Client: How does a binder grip a surface that mixes positively charged arginines with exposed aromatic and aliphatic side chains? That is the problem posed by this site on an HTH gntR-type domain-containing protein from a Deltaproteobacteria bacterium.

The target sequence is: MERISLSEWVYFRLKKAIEGGAIKPGTRLMEVHLARKLGVSRTPVREALLRLVSEGCVKWVPFRGFYVRGEKDGGPLGPQGPARRSP

The starting design, a 93-residue minibinder, is: GEAEVEREARRIVAEVVPVEAVRRRVRELVRSLSDEEIVEELVDEYQEEVAEEALRRGLVREGDRDRWQSLLNALAEFHYANVDAVKAELAAQ

This is the structural model for those sequences.
Amino acid sequence: MERISLSEWVYFRLKKAIEGGAIKPGTRLMEVHLARKLGVSRTPVREALLRLVSEGCVKWVPFRGFYVRGEKDGGPLGPQGPARRSP
Amino acid sequence: GEAEVEREARRIVAEVVPVEAVRRRVRELVRSLSDEEIVEELVDEYQEEVAEEALRRGLVREGDRDRWQSLLNALAEFHYANVDAVKAELAAQ
Repeated sequence: MERISLSEWVYFRLKKAIEGGAIKPGTRLMEVHLARKLGVSRTPVREALLRLVSEGCVKWVPFRGFYVRGEKDGGPLGPQGPARRSP
Repeated sequence: GEAEVEREARRIVAEVVPVEAVRRRVRELVRSLSDEEIVEELVDEYQEEVAEEALRRGLVREGDRDRWQSLLNALAEFHYANVDAVKAELAAQ
């Protein structure tokens, strides 16, 4: 059985919600809101958000905080694109 | 260190944000908005003023994400505290 940290638990919940569309592009992600909503301290929330920033799902904006990336939607070409086409 | 930054951030917020105006606004909004919605609206309303003062005092600077985030968190917590206080006030009536 694998154990995961609080920051990993937060990370997976947020990533699933973002990828699944429950949290829309452009949505502001406030550490205090998320900590209160999930019943955890702000530390694991911040760790999760920073991980999502490093993966390109979330951006941090000076003065304003974390946002779900909106303008670079999953463009037509990821690293291989949806492999909908054979070579 | 970090505790000192957070204390100064809370001080700036308390000095810049008018508690009485915030509580009046919260009393209006609790009828129709969730706590999260109220706090987000009020954070947006006061964020620039708080940021300008924090810059003036040297608490924050370009590129220091941790300090900016501490300031934003202090502002959000200030508003949550006022939402909680208003709700307690109304429940006592």

Consultant: The binder meets the site with helices 3 and 4. All structures and outcomes here are computed rather than measured, so read every effect on binding as a prediction.

Client: On helix 4, binder Arg65 rests against target Leu50 and Trp60. Is Arg65Met likely to hurt the interaction?

Consultant: No, it is predicted to help, and this variant becomes the working design. Methionine keeps both contacts and adds target Phe66, while binder Gln69 now touches target Arg46. An uncharged, flexible side chain probably suits this hydrophobic patch better.

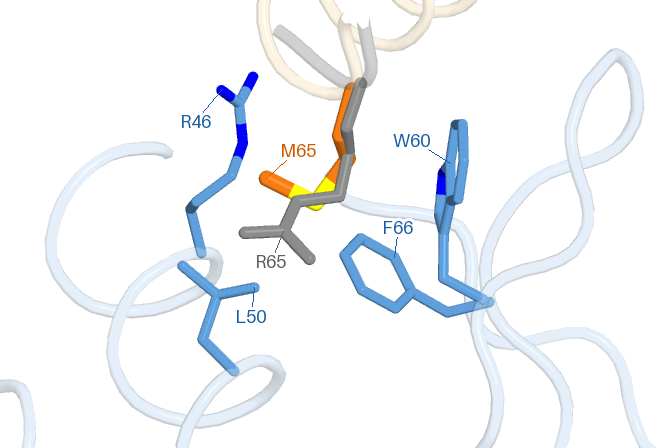
Arg65Met beside target Arg46, Leu50, Trp60 and Phe66, with the old side chain gray, the new one orange and target residues blue. These views use one predicted model apiece and draw its polar contacts as dashes; a bond that most other predictions lack is treated as absent in the text.

Client: Binder Asn73, also on helix 4, hydrogen-bonds to target Glu31 and touches Val32 and Arg42. Suppose Asn73His is introduced. What happens to binding?

Consultant: It is predicted to weaken sharply, so asparagine stays. Histidine hydrogen-bonds to target Arg42 but leaves Glu31 and Val32. The ring apparently cannot reproduce the small amide's fit.

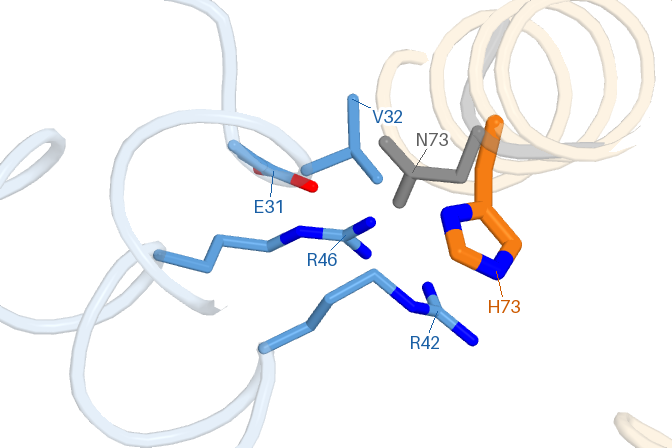
Asn73His with target Glu31, Val32, Arg42 and Arg46.

Client: A turn further along, binder Glu77 lies against target Val32. Will the target be bound less tightly after Glu77Arg?

Consultant: Yes, far less tightly in the prediction, and the mutation is dropped. Arginine still reaches target Val32, but brings a positive charge close to Arg42, making repulsion the likely cause.

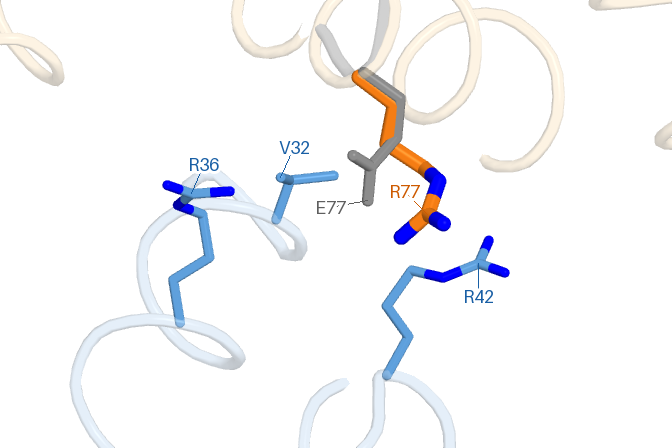
Glu77Arg with target Val32, Arg36 and Arg42.

Client: Binder Asp66 on helix 4 forms a salt bridge with target Arg46. If the working design acquires Asp66Glu, which way does binding move?

Consultant: Probably nowhere; the prediction stays flat. Glutamate makes the same bridge, suggesting that either length delivers the charge. Aspartate remains.

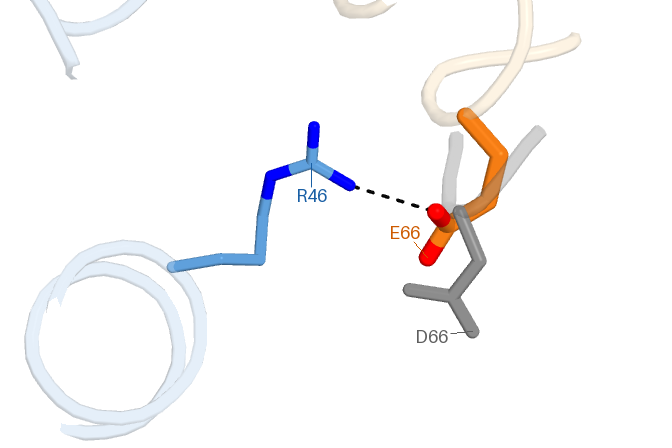
Asp66Glu with target Arg46.

Client: On helix 3, binder Glu40 touches target Met30, and binder Gln47 hydrogen-bonds to the backbone of target Phe63. Binder Met65 covers the hydrophobic patch, and Asn73 bonds to target Glu31. Is combining Glu40Asn, Gln47Trp, Met65Ile and Asn73Gln likely to hurt?

Consultant: Yes, predicted binding is much worse, and none is kept. The variant has no reliable modelled position on the target, so contacts cannot explain the loss or single out a mutation.

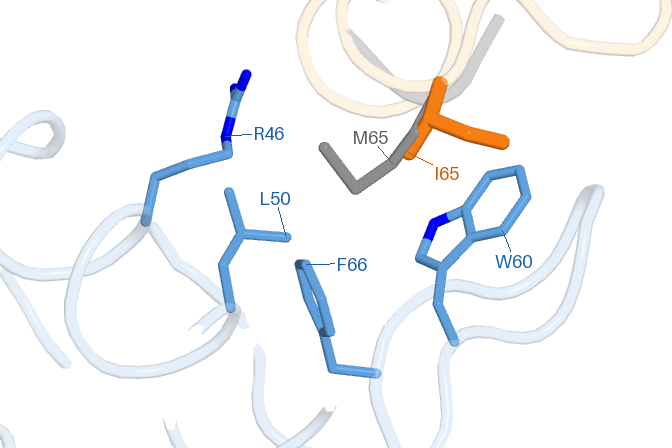
Met65Ile, with the variant laid onto the earlier design's pose, near target Arg46, Leu50, Trp60 and Phe66.

Client: Binder Met65 touches target Leu50, Trp60 and Phe66. Nearby, binder Gln69 hydrogen-bonds to target Glu31 and Trp60 and lies against Arg46 and Phe66. What happens with Met65Tyr and Gln69Asn together?

Consultant: Binding is expected to weaken greatly, so both are discarded. Tyrosine keeps methionine's partners, while asparagine retains only the bond to target Glu31. The bulkier ring, the shorter amide or both could be responsible.

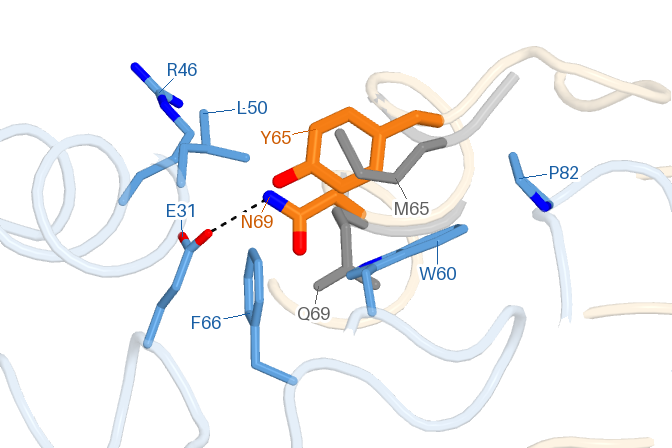
Gln69Asn and Met65Tyr, with the old binder laid onto the new pose, near target Glu31, Arg46, Leu50, Trp60 and Phe66.

Client: Back on helix 3, binder Glu40 touches target Met30, and binder Ala51 touches target Phe63. Is the target held less tightly after Glu40Asp and Ala51Lys?

Consultant: No, more tightly by prediction, and both join the working design. Aspartate forms a salt bridge with target Arg28 and a hydrogen bond to His33, while lysine stays against Phe63. Binder Leu72 replaces Val43 against target Met30, and binder Glu77 pairs with target Arg36. The new polar contacts plausibly help, though neither mutation can be credited alone.

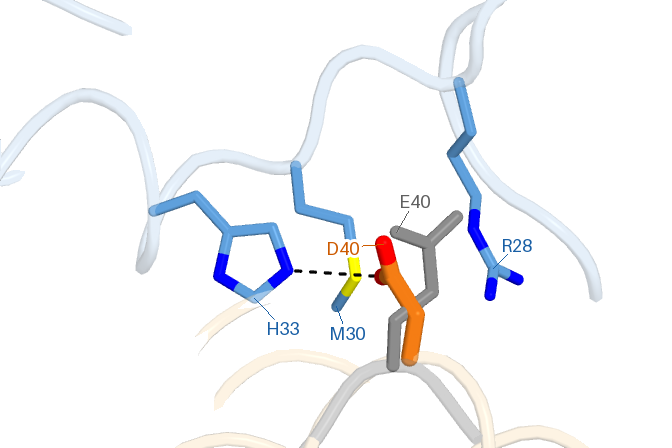
Glu40Asp with target Arg28, Met30 and His33.

Client: Binder Glu52 on helix 3 and Arg61 in the following loop make no lasting target contact. Where does binding go with Glu52Arg and Arg61Asn?

Consultant: It is predicted to stay about level, and neither is adopted. The replacements do not engage the target either, which probably explains it.

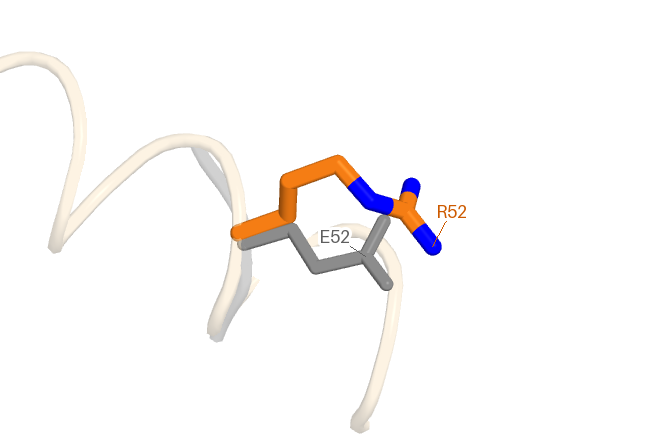
Glu52Arg, with no target residue close enough to draw.

Client: Binder Val39 touches target His33, binder Gln47 bonds to target Phe63, binder Gln69 bonds to target Glu31 and Trp60, and binder Ala76 touches target Val32. Are Val39Ser, Gln47Arg, Gln69Ala and Ala76Thr together likely to hurt?

Consultant: No, the predicted interaction is about the same, and the working design stands. Serine only grazes target His33, arginine touches Phe63 and the like-charged Arg64, and alanine loses the hydrogen bonds but touches Trp60. Threonine adds target Met30, binder Leu72 reaches target Arg64, and binder Asp40 gains a backbone hydrogen bond with target Arg28. Gains may offset losses, but binder Gln69 is evidently replaceable in this combination.

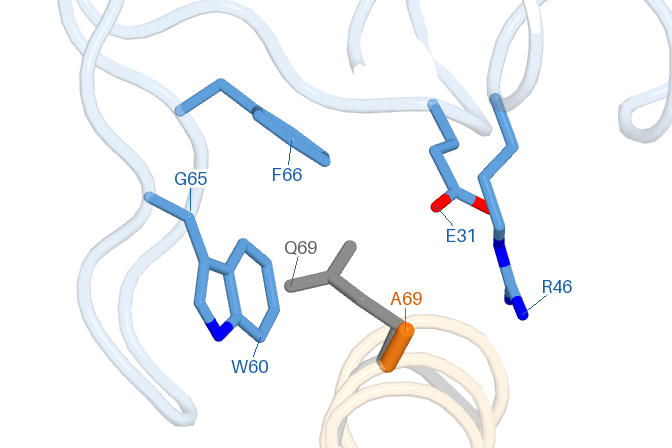
Gln69Ala with target Glu31, Arg46, Trp60, Gly65 and Phe66.

Client: Suppose Ala76Trp is introduced alone, where helix 4 meets target Val32. What happens?

Consultant: Modelled binding falls steeply, so alanine stays. Tryptophan reaches target Arg28 and Met30 as well as Val32. However, target His33 loses its contact with binder Val39 and its hydrogen bond with binder Asp40, and binder Met65 leaves target Phe66. The large ring probably shifts the surrounding interface out of place.

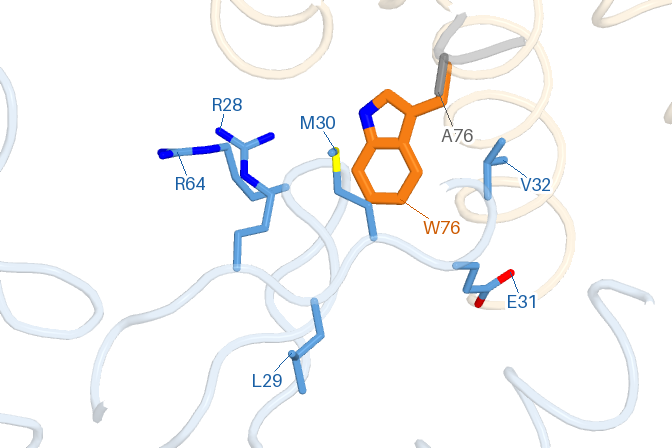
Ala76Trp with target Arg28, Met30, Val32 and their neighbors.

Client: Binder Glu41 on helix 3 has no consistent target partner. Is binding looser after Glu41Arg?

Consultant: No, it is predicted to be about equally tight, and glutamate is retained. Arginine finds no partner either, so the reversed charge is probably too distant to matter.

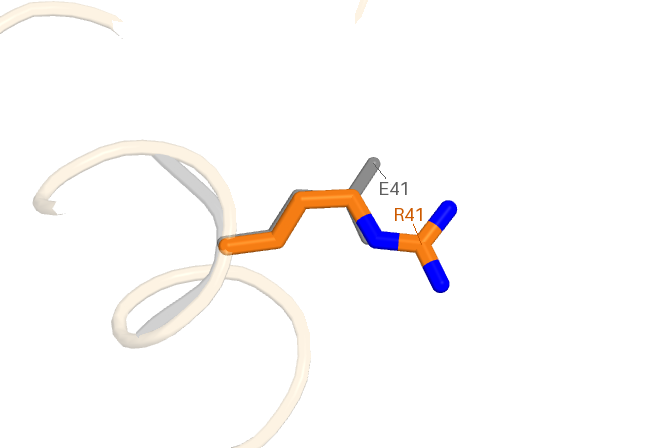
Glu41Arg, with no target residue near enough to show.

Client: Binder Glu36 on helix 3 touches target His33 and forms a salt bridge with Lys37. Which direction does Glu36Gln take binding?

Consultant: Neither, by prediction, so it is not carried forward. Glutamine keeps target His33 but loses Lys37. That bridge seems to contribute little, as is common for ion pairs exposed to water.

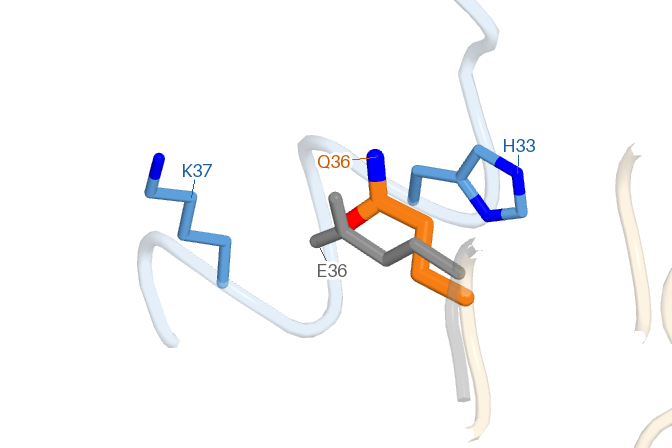
Glu36Gln with target His33 and Lys37.

Client: Besides that bridge, binder Asp40 pairs with target Arg28, binder Asp44 pairs with target Arg28 and Arg64, and binder Gln69 bonds to target Glu31 and Trp60. Is a variant with Glu36Met, Asp40Glu, Asp44Ala and Gln69Val likely to suffer?

Consultant: Yes, a large loss is predicted, and it is set aside. Methionine and alanine give up their positions' salt bridges, and valine keeps packing without hydrogen bonds. Glutamate still bonds to target Arg28 and His33. Earlier variants tolerate losing the polar contacts of binder Glu36 and Gln69, which makes Asp44Ala a suspect, though nothing isolates it.

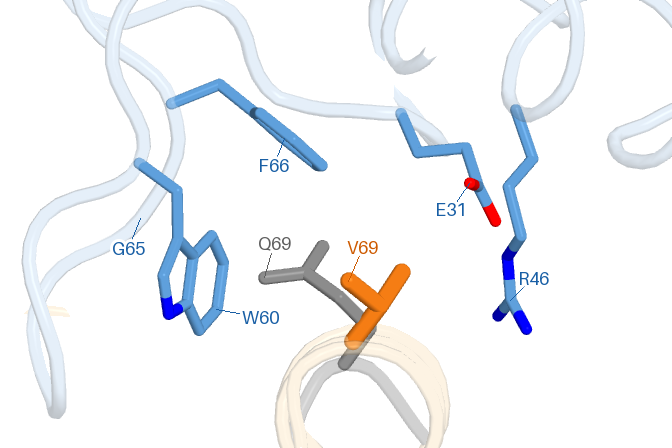
Gln69Val with target Glu31, Arg46, Trp60, Gly65 and Phe66.

Client: Binder Val30 on helix 2 makes no sustained contact with the target. What would Val30Ala do?

Consultant: Little change in binding is expected, and valine stays. Alanine is also out of contact, so the interface presumably does not feel it.

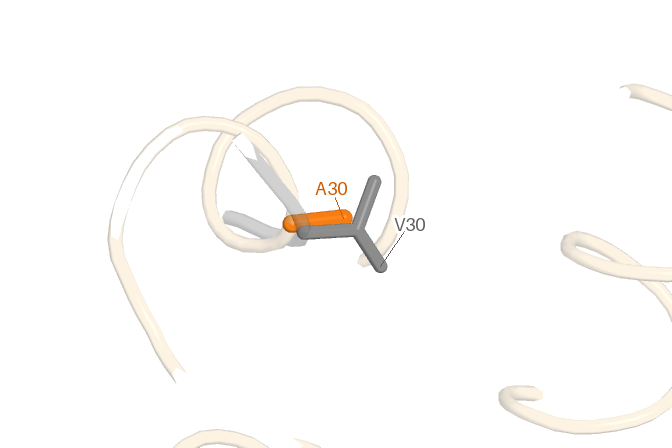
Val30Ala, with no target residue within drawing range.

Client: Binder Gln47 touches target Phe63 and bonds to its backbone, while binder Glu37 on helix 3 and loop residues Ser32 and Arg61 lack stable target contacts. Is the target bound less tightly after Ser32Glu, Glu37Asp, Gln47Ile and Arg61Asn?

Consultant: No, more tightly in the prediction, and all four enter the working design. Asparagine just brushes target Phe63, and the other three make no lasting contact. Elsewhere, binder Val43, Leu55 and Glu62 gain contacts with target Met30, Phe63 and Pro62 respectively, while binder Glu77 loses its bridge to target Arg36. Resettled packing or a more negative binder may help, but the mutated residues' own contacts do not explain the gain.

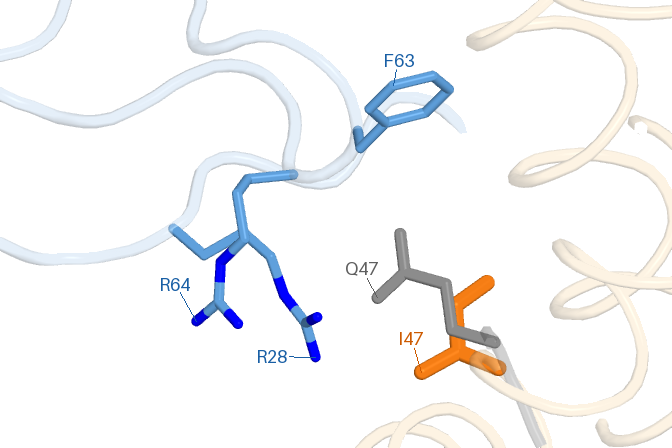
Gln47Ile with target Arg28, Phe63 and Arg64.

Client: Binder Val43 and Leu72 touch target Met30. Binder Lys51 lies against target Phe63, which binder Val60 grazes from the loop. With Val43Ile, Lys51Pro, Val60Thr and Leu72Met, which way does binding move?

Consultant: Far downward, by prediction, so none is kept. Isoleucine, proline and methionine retain those partners, while threonine makes no lasting contact. Binder Ile47 gains target Arg64, but binder Glu62, Trp68 and Asp84 lose target Phe63, Arg64 and Arg36 respectively. Proline may distort helix 3, although the other mutations could contribute.

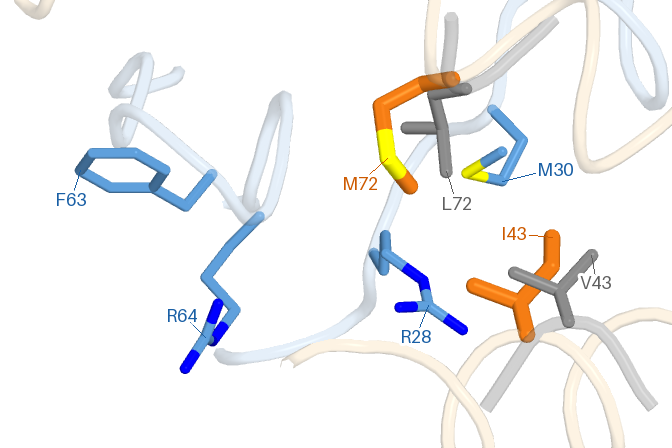
Leu72Met and Val43Ile with target Arg28, Met30, Phe63 and Arg64.

Client: Which design is best overall?

Consultant: The one carrying Ser32Glu, Glu37Asp, Glu40Asp, Gln47Ile, Ala51Lys, Arg61Asn and Arg65Met. It is predicted to bind far better than the start, with a confidently modelled interface.

Its sequence is: GEAEVEREARRIVAEVVPVEAVRRRVRELVRELSDEDIVDELVDEYIEEVKEEALRRGLVNEGDMDRWQSLLNALAEFHYANVDAVKAELAAQ

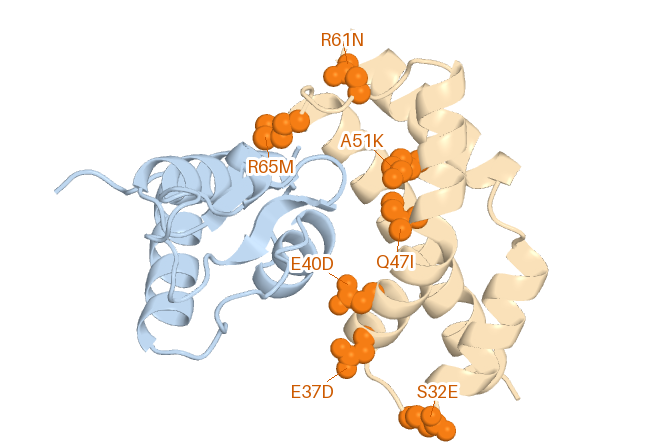
The whole final complex, with the target pale blue, the binder pale orange and side chains that differ from the start as orange spheres.

Client: What does this target want from a binder?

Consultant: The predictions favor acidic side chains facing its arginines: binder Asp40 and Asp44 at target Arg28, either acid at binder position 66 for target Arg46, binder Glu77 at target Arg42, and binder Asp84 at target Arg36.

They also favor methionine at binder position 65 over target Leu50, Trp60 and Phe66, asparagine at binder position 73 against target Glu31, and a small residue at binder position 76 beside target Val32. Binder Trp68 and Tyr80 provide aromatic packing, though no variant tests them. Binder Gln69 is well connected, yet replaceable in at least one combination.

The predictions disfavor arginine at binder position 77, histidine at 73 and tryptophan at 76. Less certainly, they argue against removing binder Asp44 or putting proline into helix 3. Judge a new contact by what happens around it, since a side chain that reaches further can cost its neighbors their own contacts.